Side-chain edits in a minibinder against a DUF4314 domain-containing protein

The target was a DUF4314 domain-containing protein, modelled with this sequence: MQFPSKEQVARQRRLYPAGTRVELVQMDDAQAPPVGTRGTVIGVDDTGSIMVNWDNGSGLNVIYGVDHCKEVSNE

The starting minibinder had this sequence: SEKEEKIFIKFLRLARQIVRIHDILRRGLAKSKKEAKELKKKRKELLEEMKKFLRENGYSIKDMKEMYGKVEAMKRVFRVIEELDRQ

The predicted pose of the binder on its target:
């Protein structure tokens, strides 16, 4: 597993500011929300993970380089 | 190894939830005393789930730290987890 540099973390924070709406694309975990679940970004942590309040109530983070989400329009 | 990486990824998912709850509590951001109590309970439950998961797979928090504890981004995660584990 490769961890992001401080510069890559800073870039993640710029791309995913708090309030950004996202959709889960990939997370290989039995407790993951279903693919396609939407959520709201609350921030990016020091490991580059995107902290998300998923609409289904999950609080699982999107791990940098492992999980994938995509930004969706404000709908 | 691939197995060790998958175990670490699950450890990290649990650890990040714990750190997130810890930070909410430390910053006084719980919405009520009831929510703070529920968050403390959830934090403890996640820590026990993490320890159980690691043990069942032949690992410990110490093993995770030996493998990933020098990674700069992980240093605070281990500091928080170890602090909570000592309580």
């Amino acid at each position: 597993m490769q961890f992001p540099s401080k510069e890559q973390v800073a870039r993640q924070r710029r791309l995913y500011p708090a309030g950004t709406r996202v959709e889960l694309v990939q997370m290989d975990d039995a407790q993951a929300p279903p693919v396609g679940t939407r959520g709201t970004v609350i921030g990016v942590d020091d490991t580059g993970s995107i902290m998300v309040n998923w609409d289904n109530g999950s609080g699982l983070n999107v791990i940098y380089g492992v999980d994938h989400c995509k930004e969706v329009s404000n709908e | 190894s691939e197995k060790e990486e998958k175990i670490f990824i699950k450890f990290l998912r649990l650890a990040r939830q714990i750190v997130r709850i810890h930070d909410i509590l430390r910053r006084g951001l719980a919405k009520s005393k009831k929510e703070a109590k529920e968050l403390k309970k959830k934090r403890k439950e996640l820590l026990e789930e993490m320890k159980k998961f690691l043990r069942e797979n032949g690992y410990s928090i110490k093993d995770m730290k030996e493998m990933y504890g020098k990674v700069e981004a992980m240093k605070r995660v281990f500091r928080v987890i170890e602090e909570l584990d000592r309580q």

All structures and outcomes described here were computed predictions, not laboratory measurements.

Predicted binding after Val71Ile was about the same as for the starting design, and the edit was not kept. Binder Val71 lay in a loop against target Phe3, and isoleucine made the same contact. The extra carbon appeared to be tolerated beside the aromatic ring without adding anything useful.

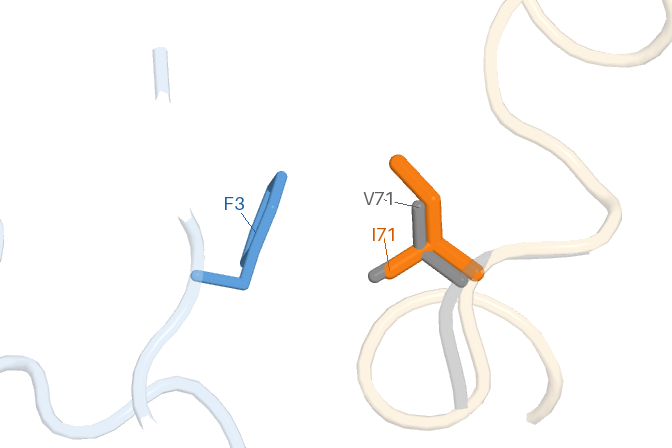
Val71Ile beside target Phe3, with the old side chain in gray, the new one in orange and the target in blue. Each close-up shows one of several predicted models, with close polar atoms joined by dashes; a bond that most other predictions lack is treated as absent in the text.

What Arg16Asp did was boost predicted binding greatly, and this variant became the best design so far. In helix 1 of the binder, Arg16 had formed a salt bridge with target Asp45. Aspartate instead hydrogen-bonded to target Ser49 and lay against Asn61, while placing its negative charge near that of Asp45. Elsewhere, binder Glu72 gained contact with target Lys6, and binder Leu12 and Ala73 parted from target Met1 and Thr47, respectively. Trading a salt bridge for like charges would normally be unfavorable, so the contacts did not readily explain the gain.

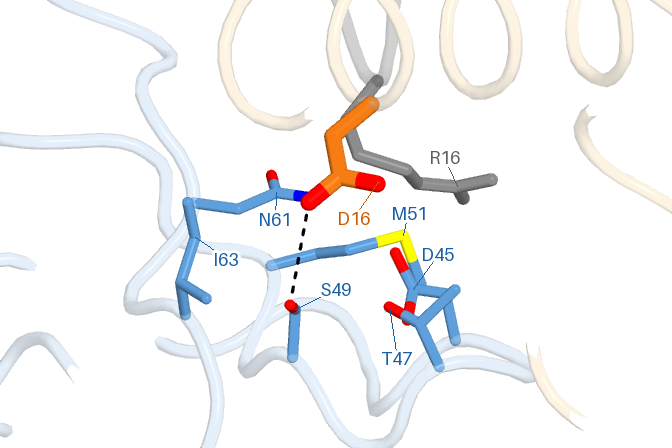
Arg16Asp with target Asp45, Thr47, Ser49, Met51, Asn61 and Ile63.

In the Tyr68Lys variant, predicted binding was greatly enhanced, and the edit was carried forward with Arg16Asp. Binder Tyr68, in helix 3, had rested against target Phe3. Lysine preserved that contact and added a hydrogen bond to the backbone of target Met1, suggesting that a flexible hydrocarbon stem with a polar tip suited the site. Binder Ala73 also settled against target Asp46 and Thr47, while binder Glu72 left target Lys6.

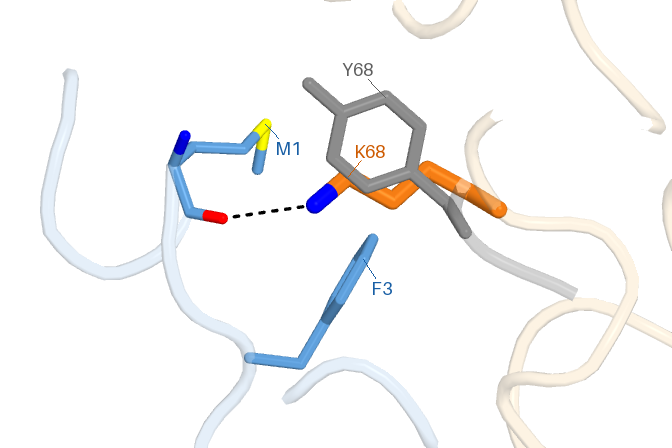
Tyr68Lys with target Met1 and Phe3.

Given Arg13Asn, the binder was expected to bind far worse than the best design so far, and the edit was dropped. Binder Arg13, in helix 1, had formed salt bridges with target Asp29 and Asp67 and lain against Ile63. With asparagine, the binder adopted a different pose, in which the new residue hydrogen-bonded to target Asp46. A short, neutral amide presumably could not hold the two carboxylates as arginine had.

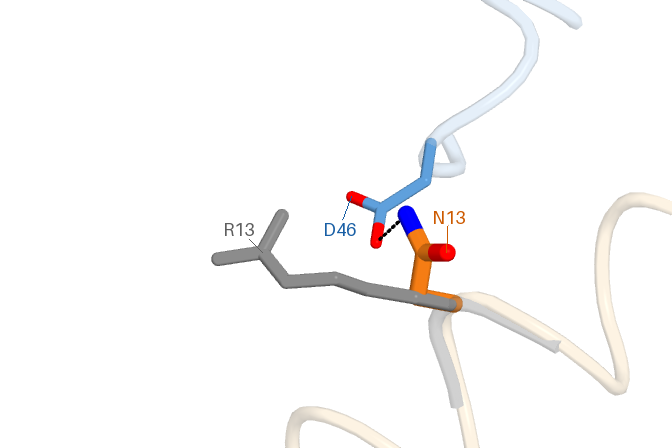
Arg13Asn with target Asp46, the earlier binder superimposed on the variant's pose.

The modelled interface after Glu5Lys was about as stable as before, and glutamate was retained. Binder Glu5, in helix 1, had touched target Met1 and hydrogen-bonded to its backbone. Lysine kept the contact without the bond, which suggested that neither the bond nor the sign of the charge mattered much here.

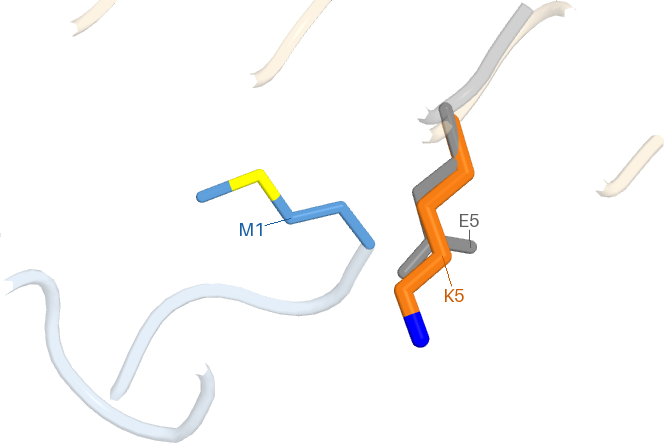
Glu5Lys with target Met1.

Edited by Ala73Ser, the binder was predicted to bind much less strongly, and the variant was set aside. Serine, in helix 4, met target Asp46 and Thr47 just as alanine had, although binder Lys68 lost its hydrogen bond to the target Met1 backbone. The hydroxyl gained no evident bonding partner and may have been costly to fit into a close contact.

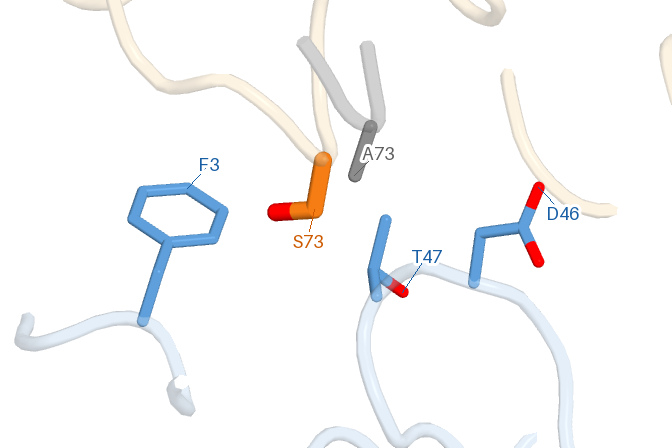
Ala73Ser with target Phe3, Asp46 and Thr47.

Computed binding after Ala73Leu was much weaker, so alanine again stayed. Leucine touched target Thr47 and Pro4 but no longer Asp46, and the bond from binder Lys68 to target Met1 was again absent. Since both a polar and a nonpolar replacement fared poorly, the likelier common cause was a lack of room for anything larger than alanine.

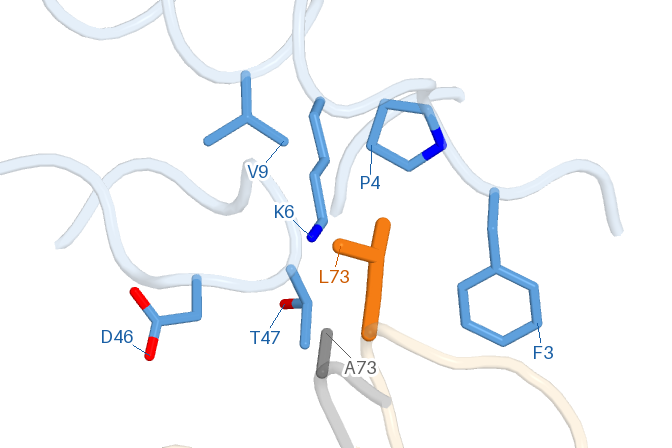
Ala73Leu with target Phe3, Pro4, Lys6, Val9, Asp46 and Thr47.

The effect of Asp16Lys was to leave predicted binding essentially as it was, and the best design so far kept aspartate. In that design, binder Asp16 hydrogen-bonded to target Asn61. Lysine formed a salt bridge with target Asp45, hydrogen-bonded to Thr47 and lay against Ser49 and Asn61. Binder Leu12 and Arg20 also gained contacts with target Met1 and Met51, respectively, and binder Glu49 hydrogen-bonded to target Gln31, all without net benefit. Because opposite charges served equally well, the earlier gain may have come from removing arginine's bulky guanidinium group.

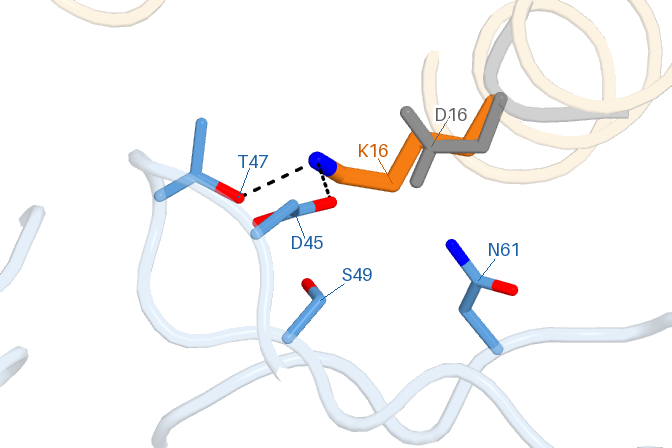
Asp16Lys with target Asp45, Thr47, Ser49 and Asn61.

In the Arg20Asp variant, predicted binding was sharply diminished, and the edit was discarded. Binder Arg20, in helix 1, had hydrogen-bonded to target Asn53, Asn61 and the backbone of Gly59. The variant could not be placed reliably on the target, so its contacts were unknown. Aspartate has neither the reach nor the hydrogen-bond donors of arginine, which probably accounted for the loss.

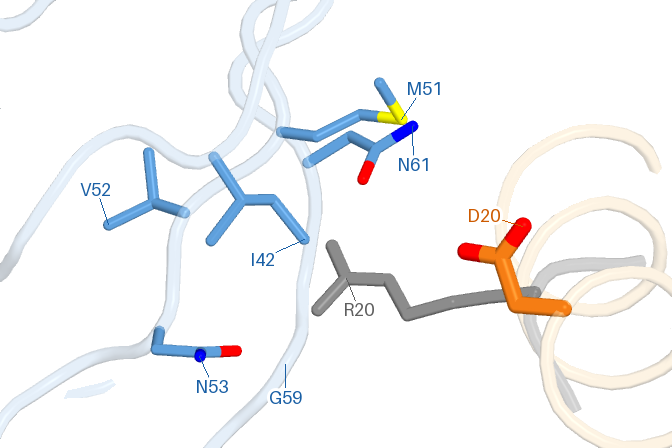
Arg20Asp superimposed on the earlier design's pose, with target residues including Asn53, Gly59 and Asn61.

With Arg13Tyr, the binder was expected to bind the target far worse, and arginine was retained. The pose changed, leaving tyrosine against target Asp46 in place of the salt bridges to Asp29 and Asp67. A large neutral residue thus failed as a small one had, pointing to a need for positive charge as well as length.

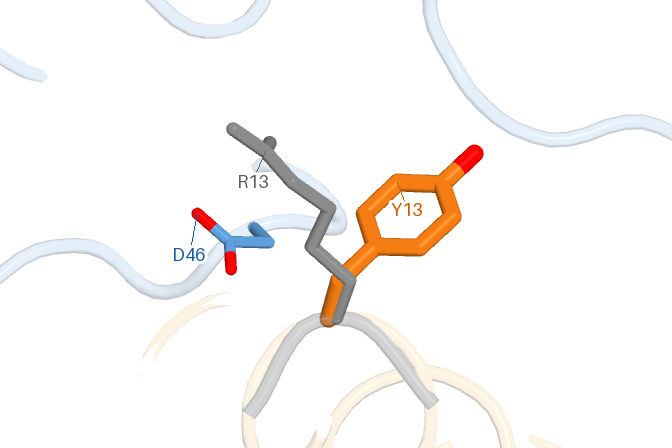
Arg13Tyr with target Asp46, the earlier binder superimposed on the variant's pose.

The interface after Phe8Tyr/Arg20Glu was predicted to be far less stable, and neither edit was kept. Binder Phe8, in helix 1, had made nonpolar contacts with target Met1 and Phe3. The variant added a hydroxyl to that ring and removed the donors that binder Arg20 had offered to target Asn53, Gly59 and Asn61. No dependable pose emerged. Losing arginine could have been sufficient, judging by Arg20Asp, but the two edits were not separated.

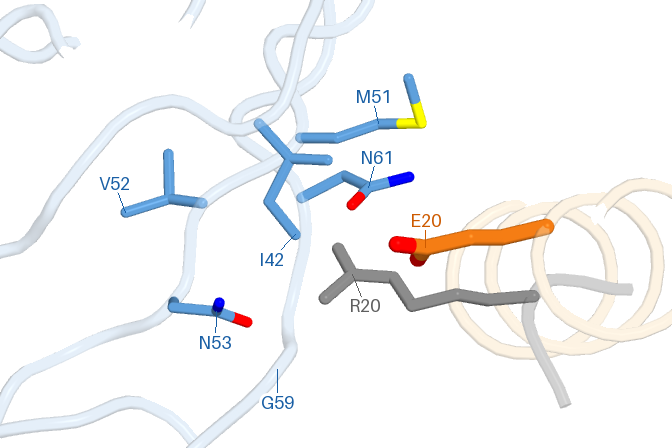
Arg20Glu with target Ile42, Met51, Val52, Asn53, Gly59 and Asn61.

Once edited by Ile9Met, the binder was computed to bind much less strongly, so isoleucine stayed. Binder Ile9, in helix 1, had sat against target Val66, whereas the placement of the methionine variant was too uncertain to assign contacts. Both residues are hydrophobic, so the compact, branched shape of isoleucine may have been what mattered.

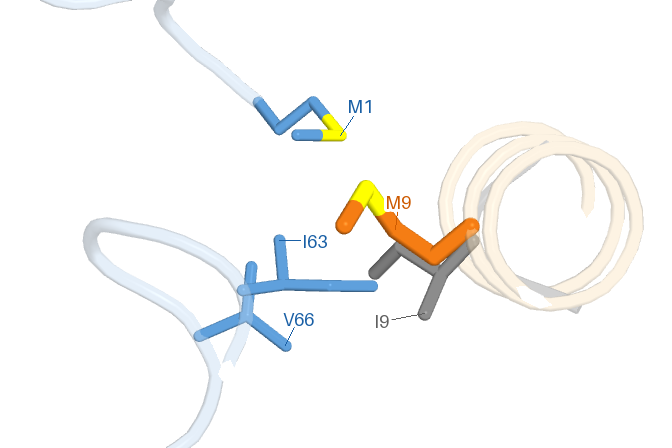
Ile9Met superimposed on the earlier design's pose, with target Met1, Ile63 and Val66.

Predicted binding after Arg20His was much weaker, and the edit was not adopted. Histidine lay against target Met51 but reproduced none of arginine's hydrogen bonds, probably because it was too short. Binder Lys68 also lost its bond to target Met1, and binder Ala73 left target Asp46. New contacts from binder Arg13 to target Met27 and from binder Asp16 to target Ser49 did not compensate.

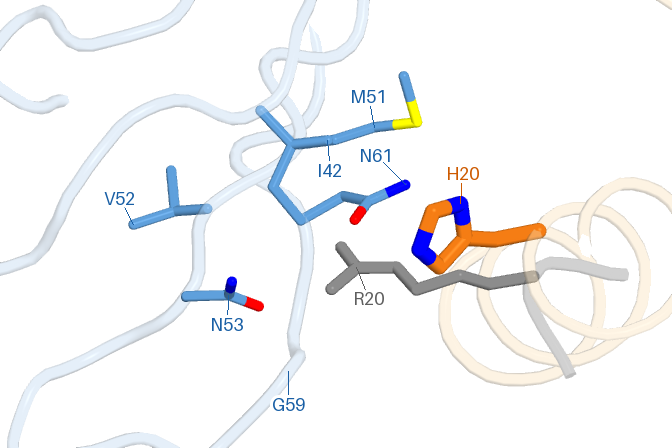
Arg20His with target residues including Met51, Asn53, Gly59 and Asn61.

What Lys68Leu did was reduce predicted binding severely, and lysine was retained. Leucine only grazed target Phe3 and could not hydrogen-bond to the Met1 backbone. Binder Ile9 gained contact with target Met1, but the hydrogen bonds from binder Glu5 to target Met1 and from binder Arg20 to target Asn61 disappeared. Taken with the tyrosine result, this suggested that the site preferred a long, flexible, charged side chain to a more hydrophobic one.

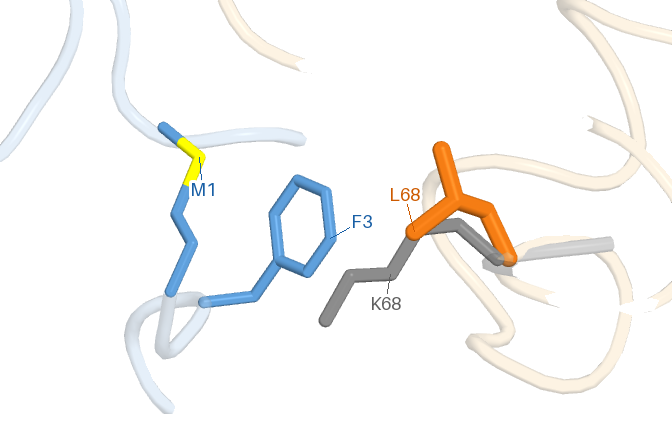
Lys68Leu with target Met1 and Phe3.

In the Arg20Asn variant, computed binding was greatly diminished, and the best design so far was unchanged. Asparagine only brushed target Met51 and Asn61, leaving arginine's hydrogen bonds unreplaced. Binder Leu12 gained contact with target Met1, while binder Ala73 lost target Asp46. An amide can donate hydrogen bonds, but that was apparently of little use on so short a side chain.

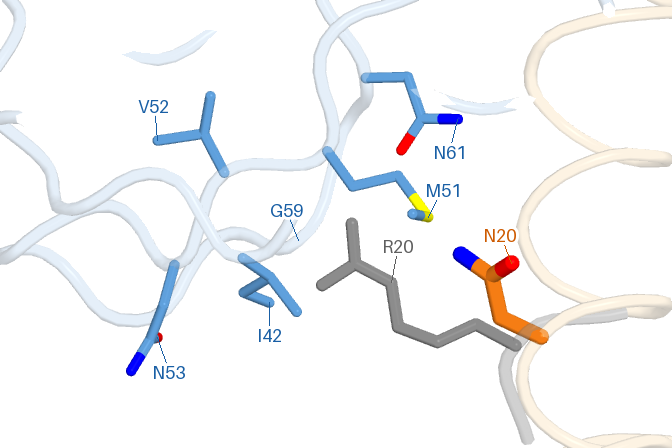
Arg20Asn with target residues including Met51, Asn53, Gly59 and Asn61.

Given Met74Val, the binder was expected to bind far worse, and the edit was dropped. Binder Met74, in helix 4, had rested on target Phe3, and valine did too, so the contacts alone did not explain the loss. A short, beta-branched residue may have fitted the ring less closely or suited the helix less well.

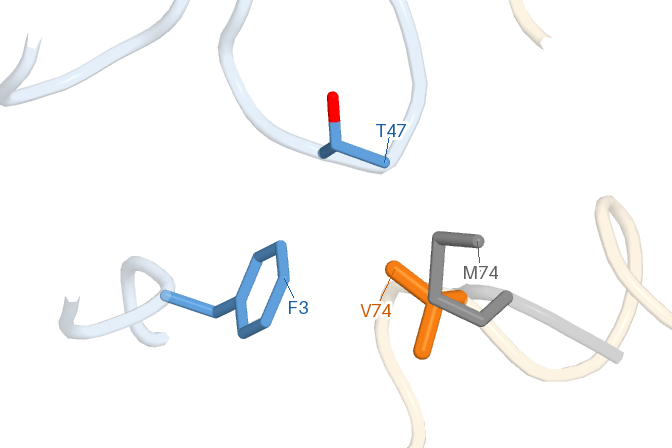
Met74Val with target Phe3 and Thr47.

The modelled interface after Ala73Gly/Val77Lys was more stable, and this variant became the best design so far. Both edits lay in helix 4. Glycine kept only a marginal touch on target Asp46 and Thr47. Binder Val77 had made no consistent target contact, whereas lysine formed a salt bridge with target Asp45 and lay against Thr47. Binder Met74 also reached target Thr47, while binder Lys68 lost its bond to target Met1, so that bond was evidently not essential. The new positive charge may have offset the repulsion between binder Asp16 and target Asp45, but neither edit was tested alone and the gain belonged to the pair.

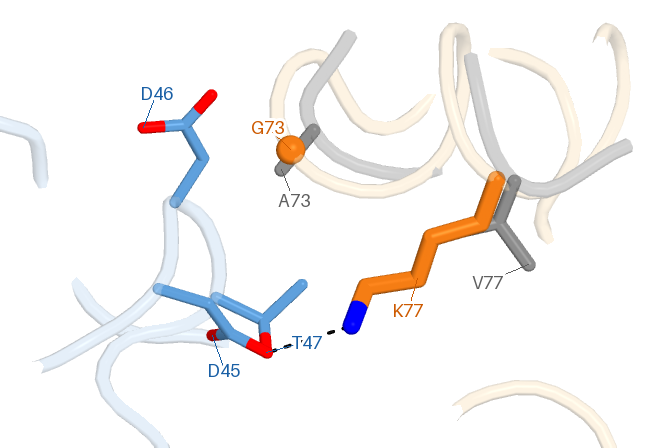
Ala73Gly/Val77Lys with target Asp45, Asp46 and Thr47.

When this updated binder was edited by Ile9Met, it was predicted to bind much less strongly, and isoleucine again stayed. This time contacts could be assigned, and methionine touched target Met1 and Ile63 as well as Val66. However, binder Glu5 no longer nestled against target Met1, nor binder Lys77 against target Thr47. The longer side chain may have reached more partners at the expense of the overall fit.

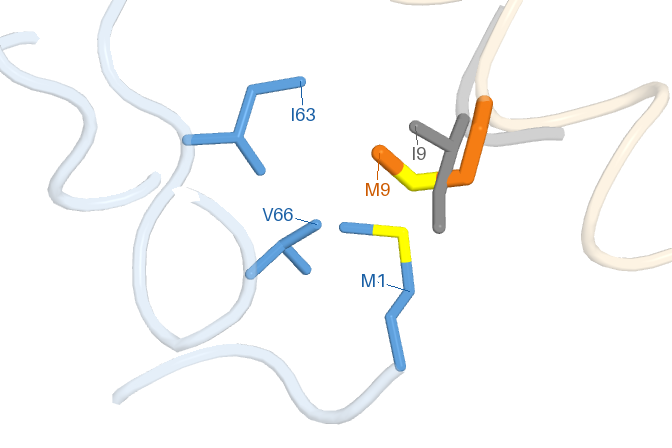
Ile9Met with target Met1, Ile63 and Val66.

Predicted binding after Arg13Ile was much weaker, and the edit was discarded. The salt bridges to target Asp29 and Asp67 were lost, and the binder took a different pose with isoleucine against target Asp46. Every neutral replacement had altered the pose, consistent with binder Arg13 fixing the position of helix 1 on the target.

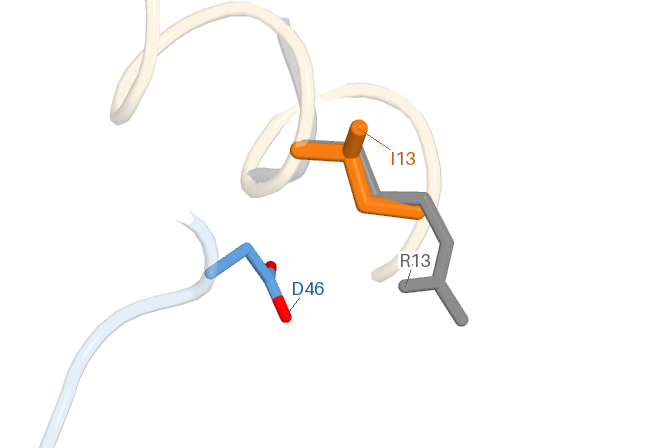
Arg13Ile with target Asp46, the earlier binder superimposed on the variant's pose.

The best design overall carried Arg16Asp/Tyr68Lys/Ala73Gly/Val77Lys. It was predicted to bind far better than the starting design, and its interface was modelled with confidence. Its sequence was: SEKEEKIFIKFLRLADQIVRIHDILRRGLAKSKKEAKELKKKRKELLEEMKKFLRENGYSIKDMKEMKGKVEGMKRKFRVIEELDRQ

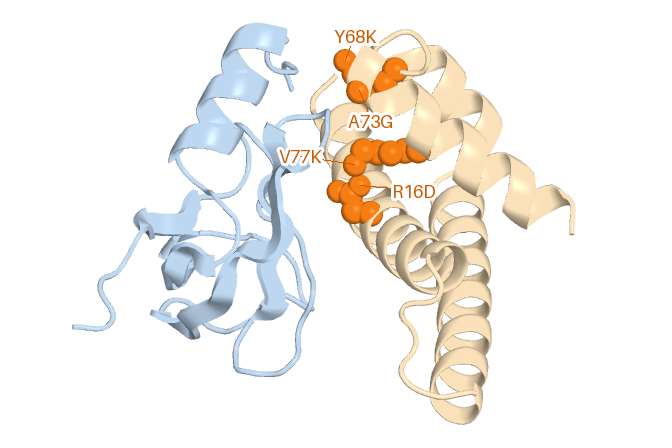
The final complex, with the target in pale blue, the binder in pale orange and the side chains that differ from the start as orange spheres.

The predictions favored a binder anchored by two arginines on helix 1. Arg13 paired with target Asp29 and Asp67, and Arg20, in the final design, hydrogen-bonded to target Asn53 and Asn61 and the backbones of Val52 and Gly59. They also favored particular hydrophobic shapes, namely a branched Ile9 against target Val66 and a long Met74 against target Phe3. Binder Phe8, Val71 and Lys68 joined Met74 around that ring, with lysine clearly preferred to tyrosine or leucine at position 68. Near target Asp45, Asp46 and Thr47, the preferred binder had aspartate or lysine at position 16 and a very small residue at 73, best as glycine combined with Lys77. Binder positions 5 and 71 tolerated the edits tried.

The predictions argued against replacing either anchoring arginine, keeping arginine at position 16, going beyond the size of alanine at 73, or treating hydrophobic residues as interchangeable at 9 and 74. Additional contacts, even a salt bridge, did not by themselves ensure stronger predicted binding.